Side-chain swaps in a minibinder against a TFIIS-type protein

The target is a TFIIS-type domain-containing protein from Planctomycetia, possibly a single domain of it: MHTFRCNCGQTITIDPPSGHAGYVVWDSDVDASIDTRRAEVRGFLAALTSGQRDAWMRYFYGTETKARLNLKTDADVIEDILSKQDVYTRFCYRCDDCGRLYVQRRPRTDNFQAYRPDDD

The 74-residue minibinder starts as: MDLSFLVGLEDEEAAEIFKFMLVVFEYYEEQGNLDEGQKALQDIMNEIRESGKDEVEAARKAFEKYYPEYFENQ

All structures and changes in binding described here are computational predictions, unconfirmed by experiment.

What happens when the starting binder, our first working design, takes the swaps S4R and F25M? The modelled interface deteriorates. S4, in the opening loop, lay against the target's D35, and F25, on helix 1, against its R58 and Y59. The new design cannot be placed reliably, so its contacts are unknown, and it is dropped.

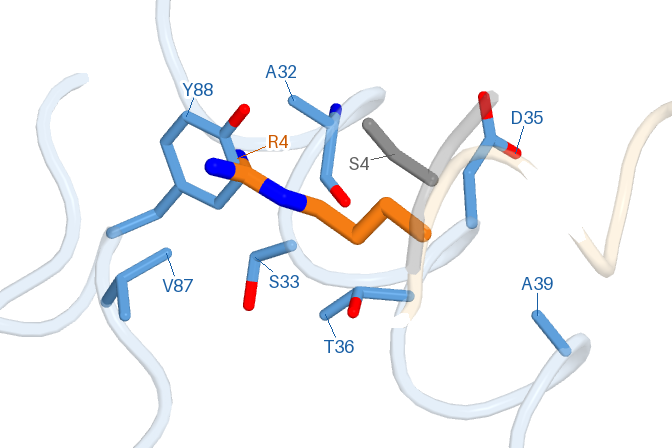
S4R laid onto the earlier pose near target D35 and T36, with the old side chain gray, the new one orange and target residues blue. Each close-up shows one of several predicted models, with close polar atoms joined by dashes; only those that persist from model to model count as bonds in the text.

How do V7N and M21Y fare? They score below the working design. V7 rested on the target's D35 and R38, and M21 on its Y59. One swap adds polarity and the other a rigid ring, but with the pose now uncertain, neither can be singled out.

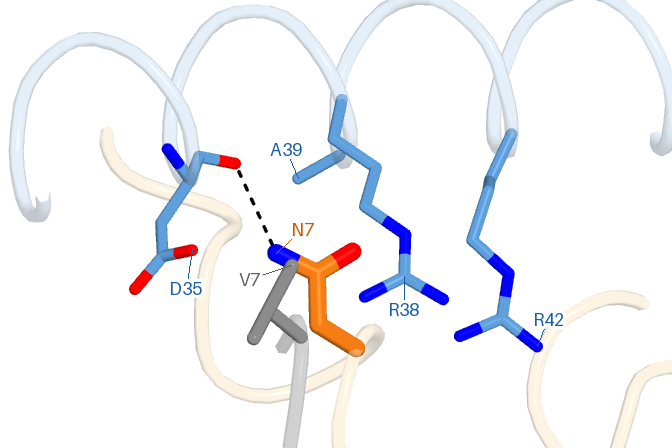
V7N beside target D35, R38 and R42.

What about F18M with F25V, both on helix 1? The pair is predicted to diminish binding, and no dependable pose emerges. F18 covered the target's A39 and G43, whose small size leaves room for a ring. Removing both phenylalanines may sacrifice too much flat, nonpolar surface.

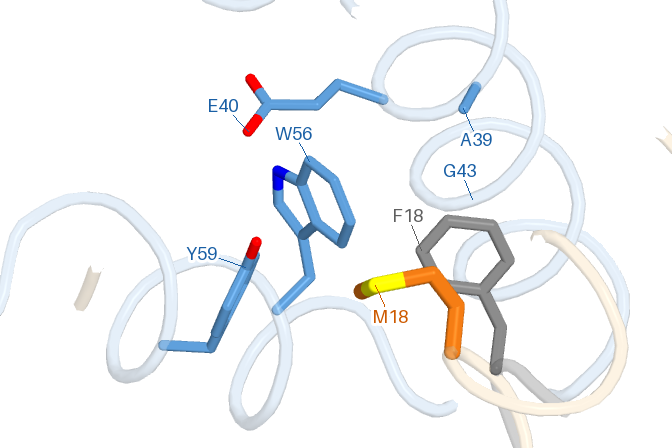
F18M among target A39, G43 and W56.

And F18L with L41N? This design is inferior by the score and has no trustworthy placement. Leucine offers less surface than F18 laid over the target's A39 and G43, while asparagine puts a polar amide where L41, on helix 2, met the target's Y59. Either could matter.

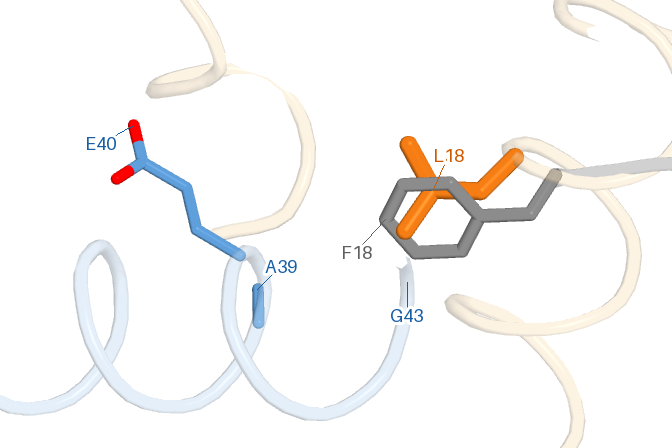
F18L near target A39, E40 and G43.

What comes of L3R and L41K? The modelled interface deteriorates, leaving the binder's position in doubt. L3 leaned on the target's E40 and hydrogen-bonded through the backbone to its T36, while L41 touched its Y59. Charged side chains may be costly to bury at these sites, even with E40 nearby.

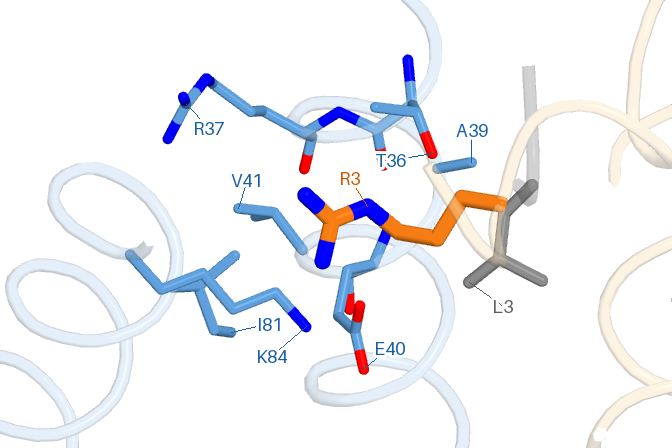
L3R laid onto the earlier pose near target T36 and E40.

How does the binder respond to E29A and D35E? It scores below the working design, without a credible pose. E29 formed a salt bridge with the target's R58, which alanine cannot do. The binder's D35, on helix 2, had no lasting target contact, so the missing charge pair is the likelier cause, though it is not tested alone.

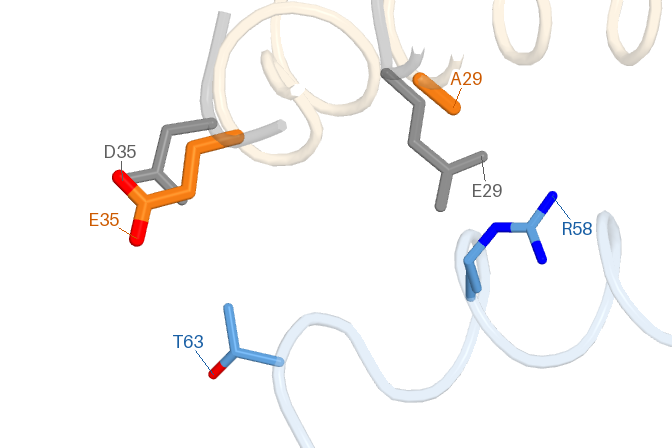
E29A and D35E with target R58 and T63.

What do F18Y and L22G do? They are predicted to diminish binding, and the placement is again unreliable. Tyrosine adds a hydroxyl to the ring beside the target's A39 and G43. Glycine removes the side chain that nestled among its Q52, W56 and Y59, and may also loosen helix 1.

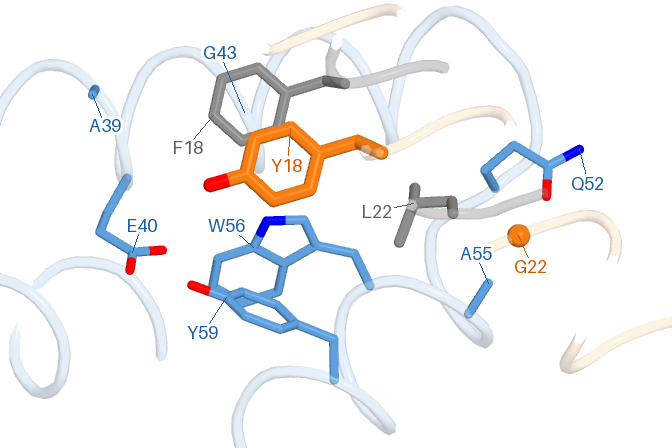
F18Y and L22G near target A39, G43, W56 and Y59.

What follows from L3F and V7A, both in the opening loop? The modelled interface improves. F3 keeps the backbone hydrogen bond to the target's T36 and the contact with E40, and now also rests against T36. A7 still touches the target's D35 but gives up R38. Elsewhere, S4 reaches the target's A32 and L22 its A55. A larger ring and a smaller neighbor may seat the loop more snugly. This becomes the working design.

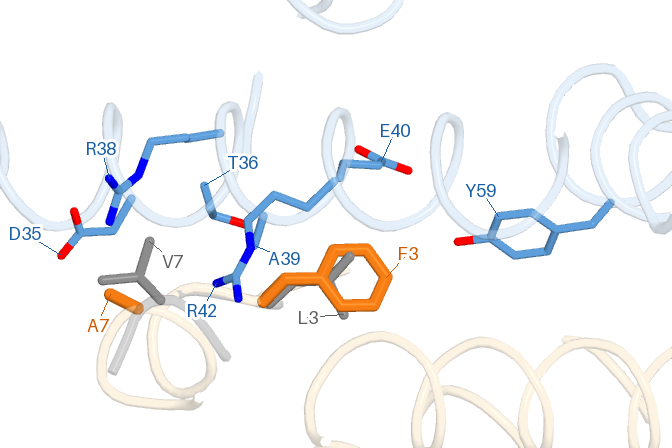
L3F and V7A along target D35, T36, R38 and E40.

How do L6T and A14L compare with it? They are superior by the score, and both are carried forward. A14, on helix 1, only grazed the target's R42, whereas L14 lies against both A39 and R42. T6 merely brushes those two, losing the A39 contact and backbone hydrogen bond to R42 that L6 had. F3 gains the target's A39, and S4 slips off its T36. Leucine plausibly fills a gap beside the arginine's nonpolar stem, although the swaps are not separated.

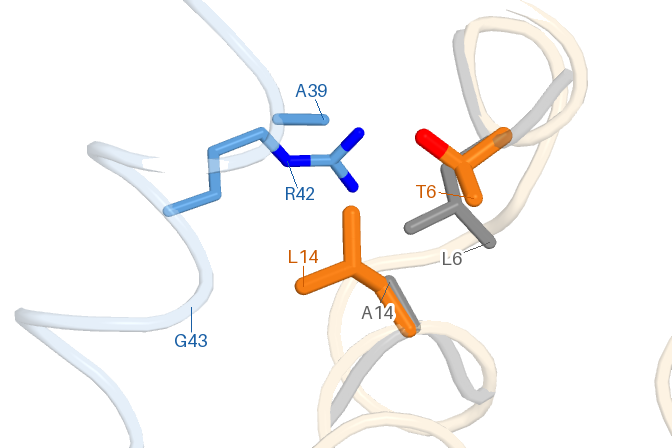
L6T and A14L beside target A39 and R42.

What is the effect of F3I with D11A? The design scores far below the working design and cannot be positioned with confidence. Branched isoleucine replaces the ring that spanned the target's T36, A39 and E40. Alanine removes the charge with which D11, on helix 1, formed a salt bridge to the target's R42. Both losses could contribute.

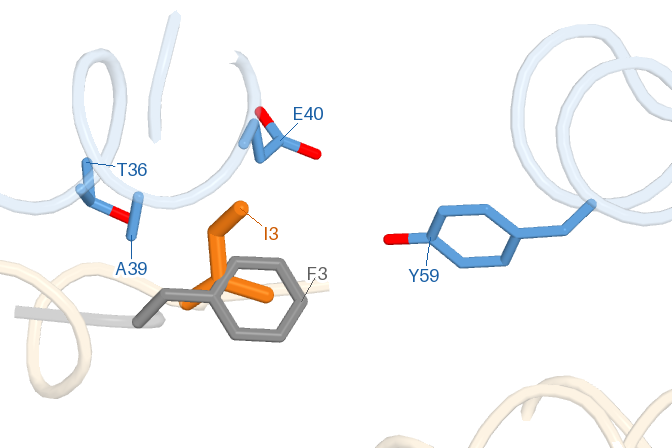
F3I laid onto the earlier pose near target T36, A39 and E40.

Where do F18W and E26A lead? To a design that is inferior by the score. F18 touched the target's A39, G43 and W56, while W18 keeps the last two and trades A39 for Y59. A26 loses both the salt bridge to the target's R58 and the contact with A55. L14 also leaves the target's A39, and M21 its Y59, suggesting that the larger ring displaces neighbors, though the lost charge may count as much.

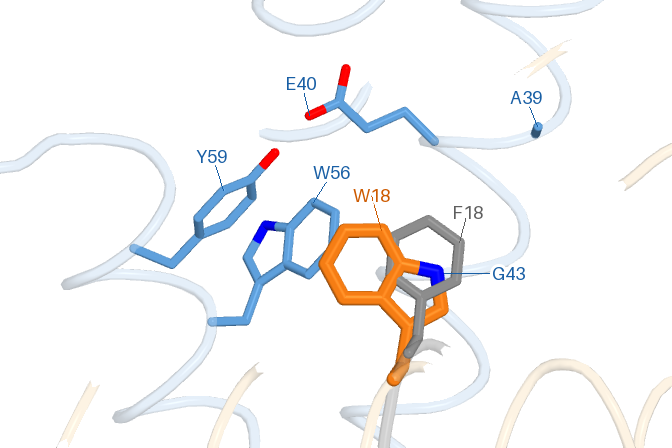
F18W among target A39, G43, W56 and Y59.

What about T6L together with L41A? The pair is predicted to boost binding and enters the working design. The restored L6 only skims the target's A39 and R42, as T6 did, and A41 still touches its Y59. The visible gain is elsewhere: L34 on helix 2 now meets the target's G62 and T63, while F3 loses A39. A smaller residue at 41 may let helix 2 settle closer, but that is an inference.

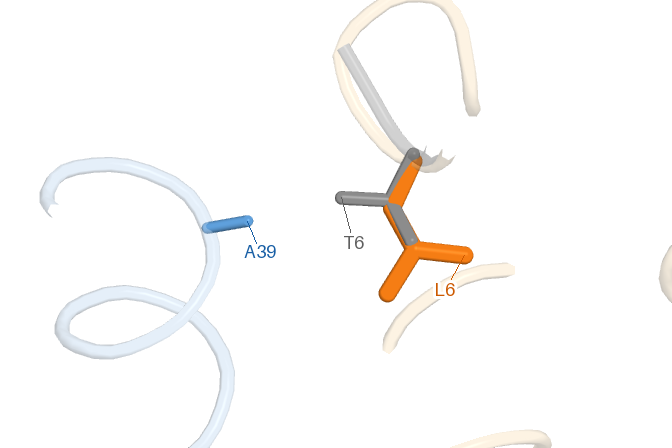
T6L next to target A39.

How do F3Y and F25N turn out? The modelled interface deteriorates sharply, and no reliable pose remains. Tyrosine adds a hydroxyl where F3 lay on the target's T36 and E40. Asparagine replaces the ring that covered its R58 and Y59. Every design that gives up F25 has scored lower, though always with a second swap.

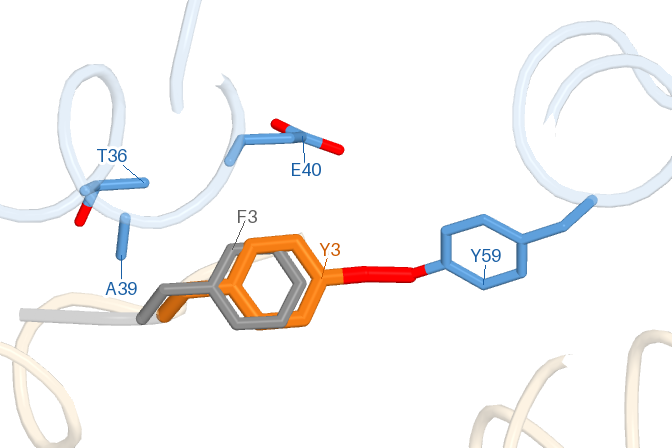
F3Y near target T36 and E40.

What happens with L14D and V23H on helix 1? They are predicted to diminish binding greatly. D14 loses leucine's hold on the target's A39 and R42 and forms no stable salt bridge, while H23 loses valine's faint touch on its Q52. The binder shifts: F18 picks up the target's R42 and A46, and the binder's Q42 hydrogen-bonds to Y59, but M1 leaves Y59 and D2 leaves V87 and its hydrogen bond to Y88. Position 14 seems to need nonpolar bulk more than a charge opposite the arginine's.

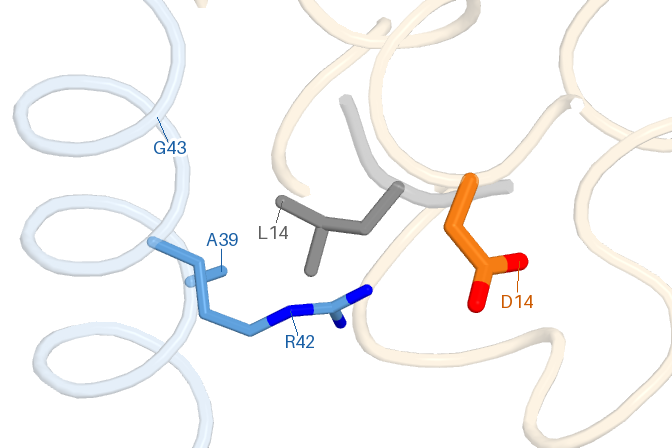
L14D facing target A39 and R42.

And A7V with L9N? This design scores far below the working design, with its placement unresolved. A7 touched the target's D35, as valine did at the start. L9 bonded to the target's R42 through its backbone, which asparagine could also do, so the contacts do not explain the size of the drop.

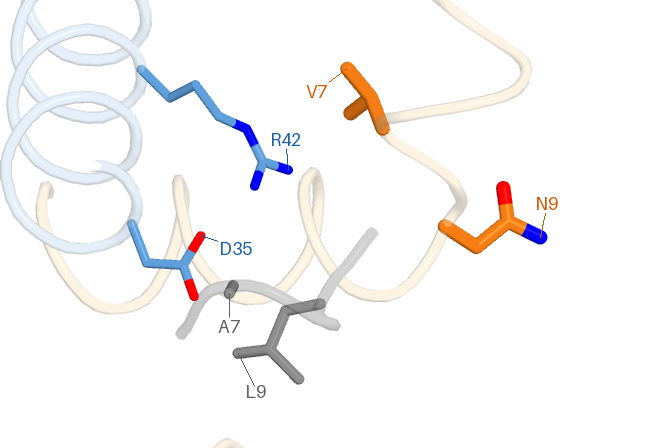
A7V and L9N laid onto the earlier pose near target D35 and R42.

What results from D11N and L34G? The design is far inferior by the score and lacks a dependable pose. Asparagine resembles aspartate in shape but has no charge to pair with the target's R42. Glycine removes the side chain that reached its G62 and T63, so separate parts of the interface may weaken at once.

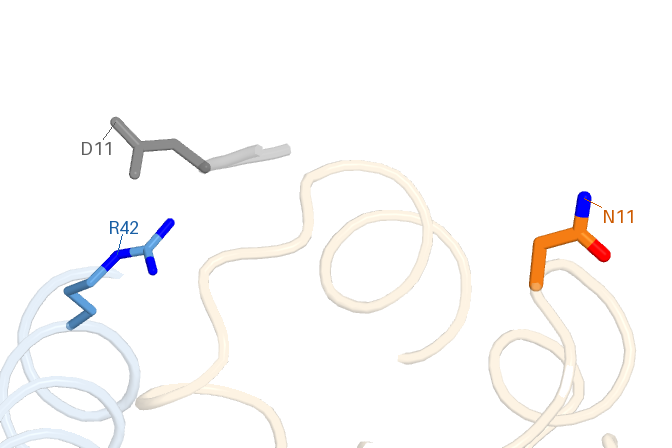
D11N laid onto the earlier pose beside target R42.

How does F3L do alongside M21Y? The modelled interface deteriorates severely, and the binder cannot be placed reliably. F3 lay on the target's T36 and E40, and M21 on its Y59. Both designs containing Y21 have an uncertain pose, hinting that a rigid ring fits poorly where flexible methionine sat.

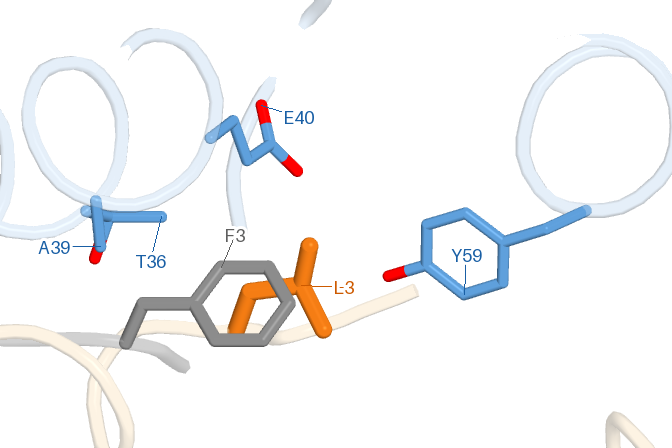
F3L, from the design with M21Y, near target T36 and E40.

What if F3L is paired with L14F? It scores below the working design, though less steeply. L3 keeps the backbone bond to the target's T36 and the E40 contact, but its side chain trades T36 for A39. F14 adds the target's G43 to A39 and R42, without a net benefit. That L3 holds a pose here casts further suspicion on Y21 in the previous design.

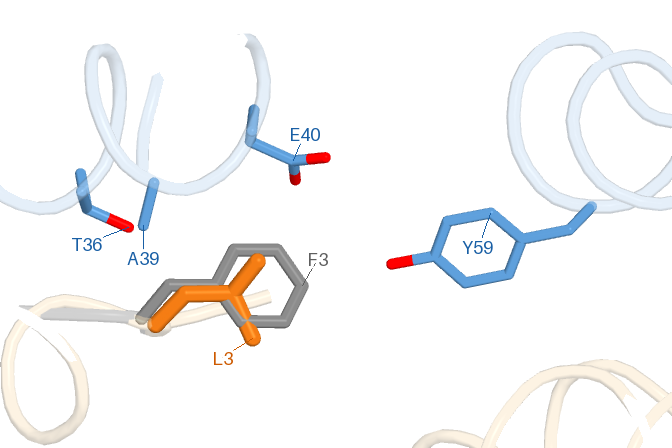
F3L, from the design with L14F, near target T36, A39 and E40.

What do D2H and D11E bring? They are predicted to diminish binding substantially. H2 still lies against the target's V87 and Y88 but loses aspartate's hydrogen bond to Y88. E11 retains the salt bridge to the target's R42, and S4 gains a backbone bond to its T36. The missing Y88 bond or glutamate's extra length may matter, but such modest changes hardly account for so large a drop.

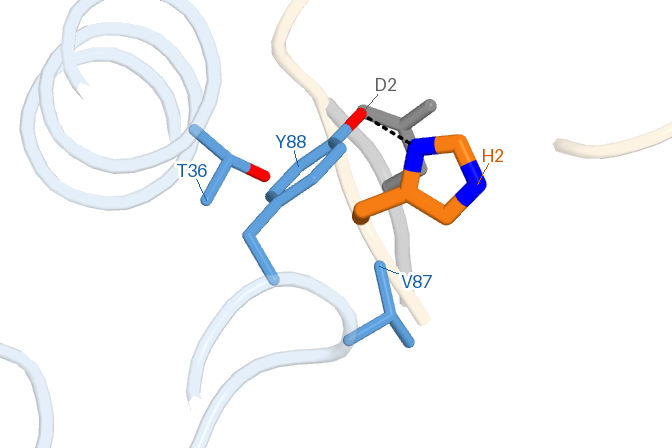
D2H beside target V87 and Y88.

Which design is best overall? The working design reached with T6L and L41A, which scores far above the start and has a confidently predicted interface. Since position 6 has returned to leucine, its net swaps are L3F, V7A, A14L and L41A.

Its sequence is: MDFSFLAGLEDEELAEIFKFMLVVFEYYEEQGNLDEGQKAAQDIMNEIRESGKDEVEAARKAFEKYYPEYFENQ

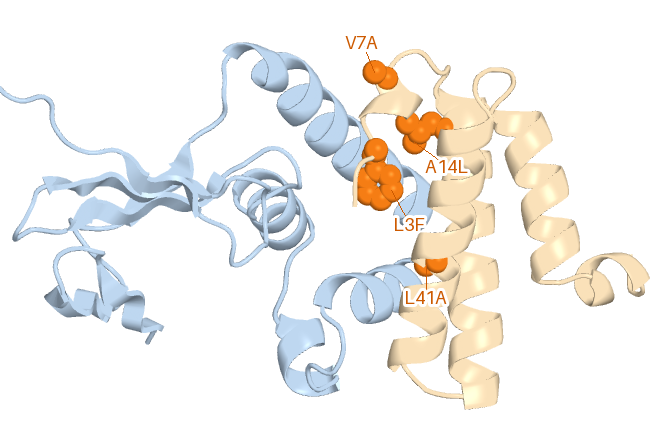
The final complex, with the target pale blue, the binder pale orange and side chains that differ from the start as orange spheres.

So what does this target want from a binder? The predictions favor nonpolar cover for two target patches. Around T36, A39, E40 and G43, they favor the binder's F3, L14 and F18. Around A55, W56, R58 and Y59, they favor its M21, L22 and F25, with L34 reaching G62 and T63. Small alanines suit binder positions 7 and 41.

They also favor keeping the binder's acidic residues: D11 against the target's R42, E26 and E29 against its R58, and D2 hydrogen-bonded to its Y88. Because all swaps came in pairs, these preferences are inferred. On that evidence, avoid neutralizing those acids, placing charged or polar groups at the nonpolar sites, cutting binder positions 22 or 34 back to glycine, or introducing larger rings at 14, 18 or 21.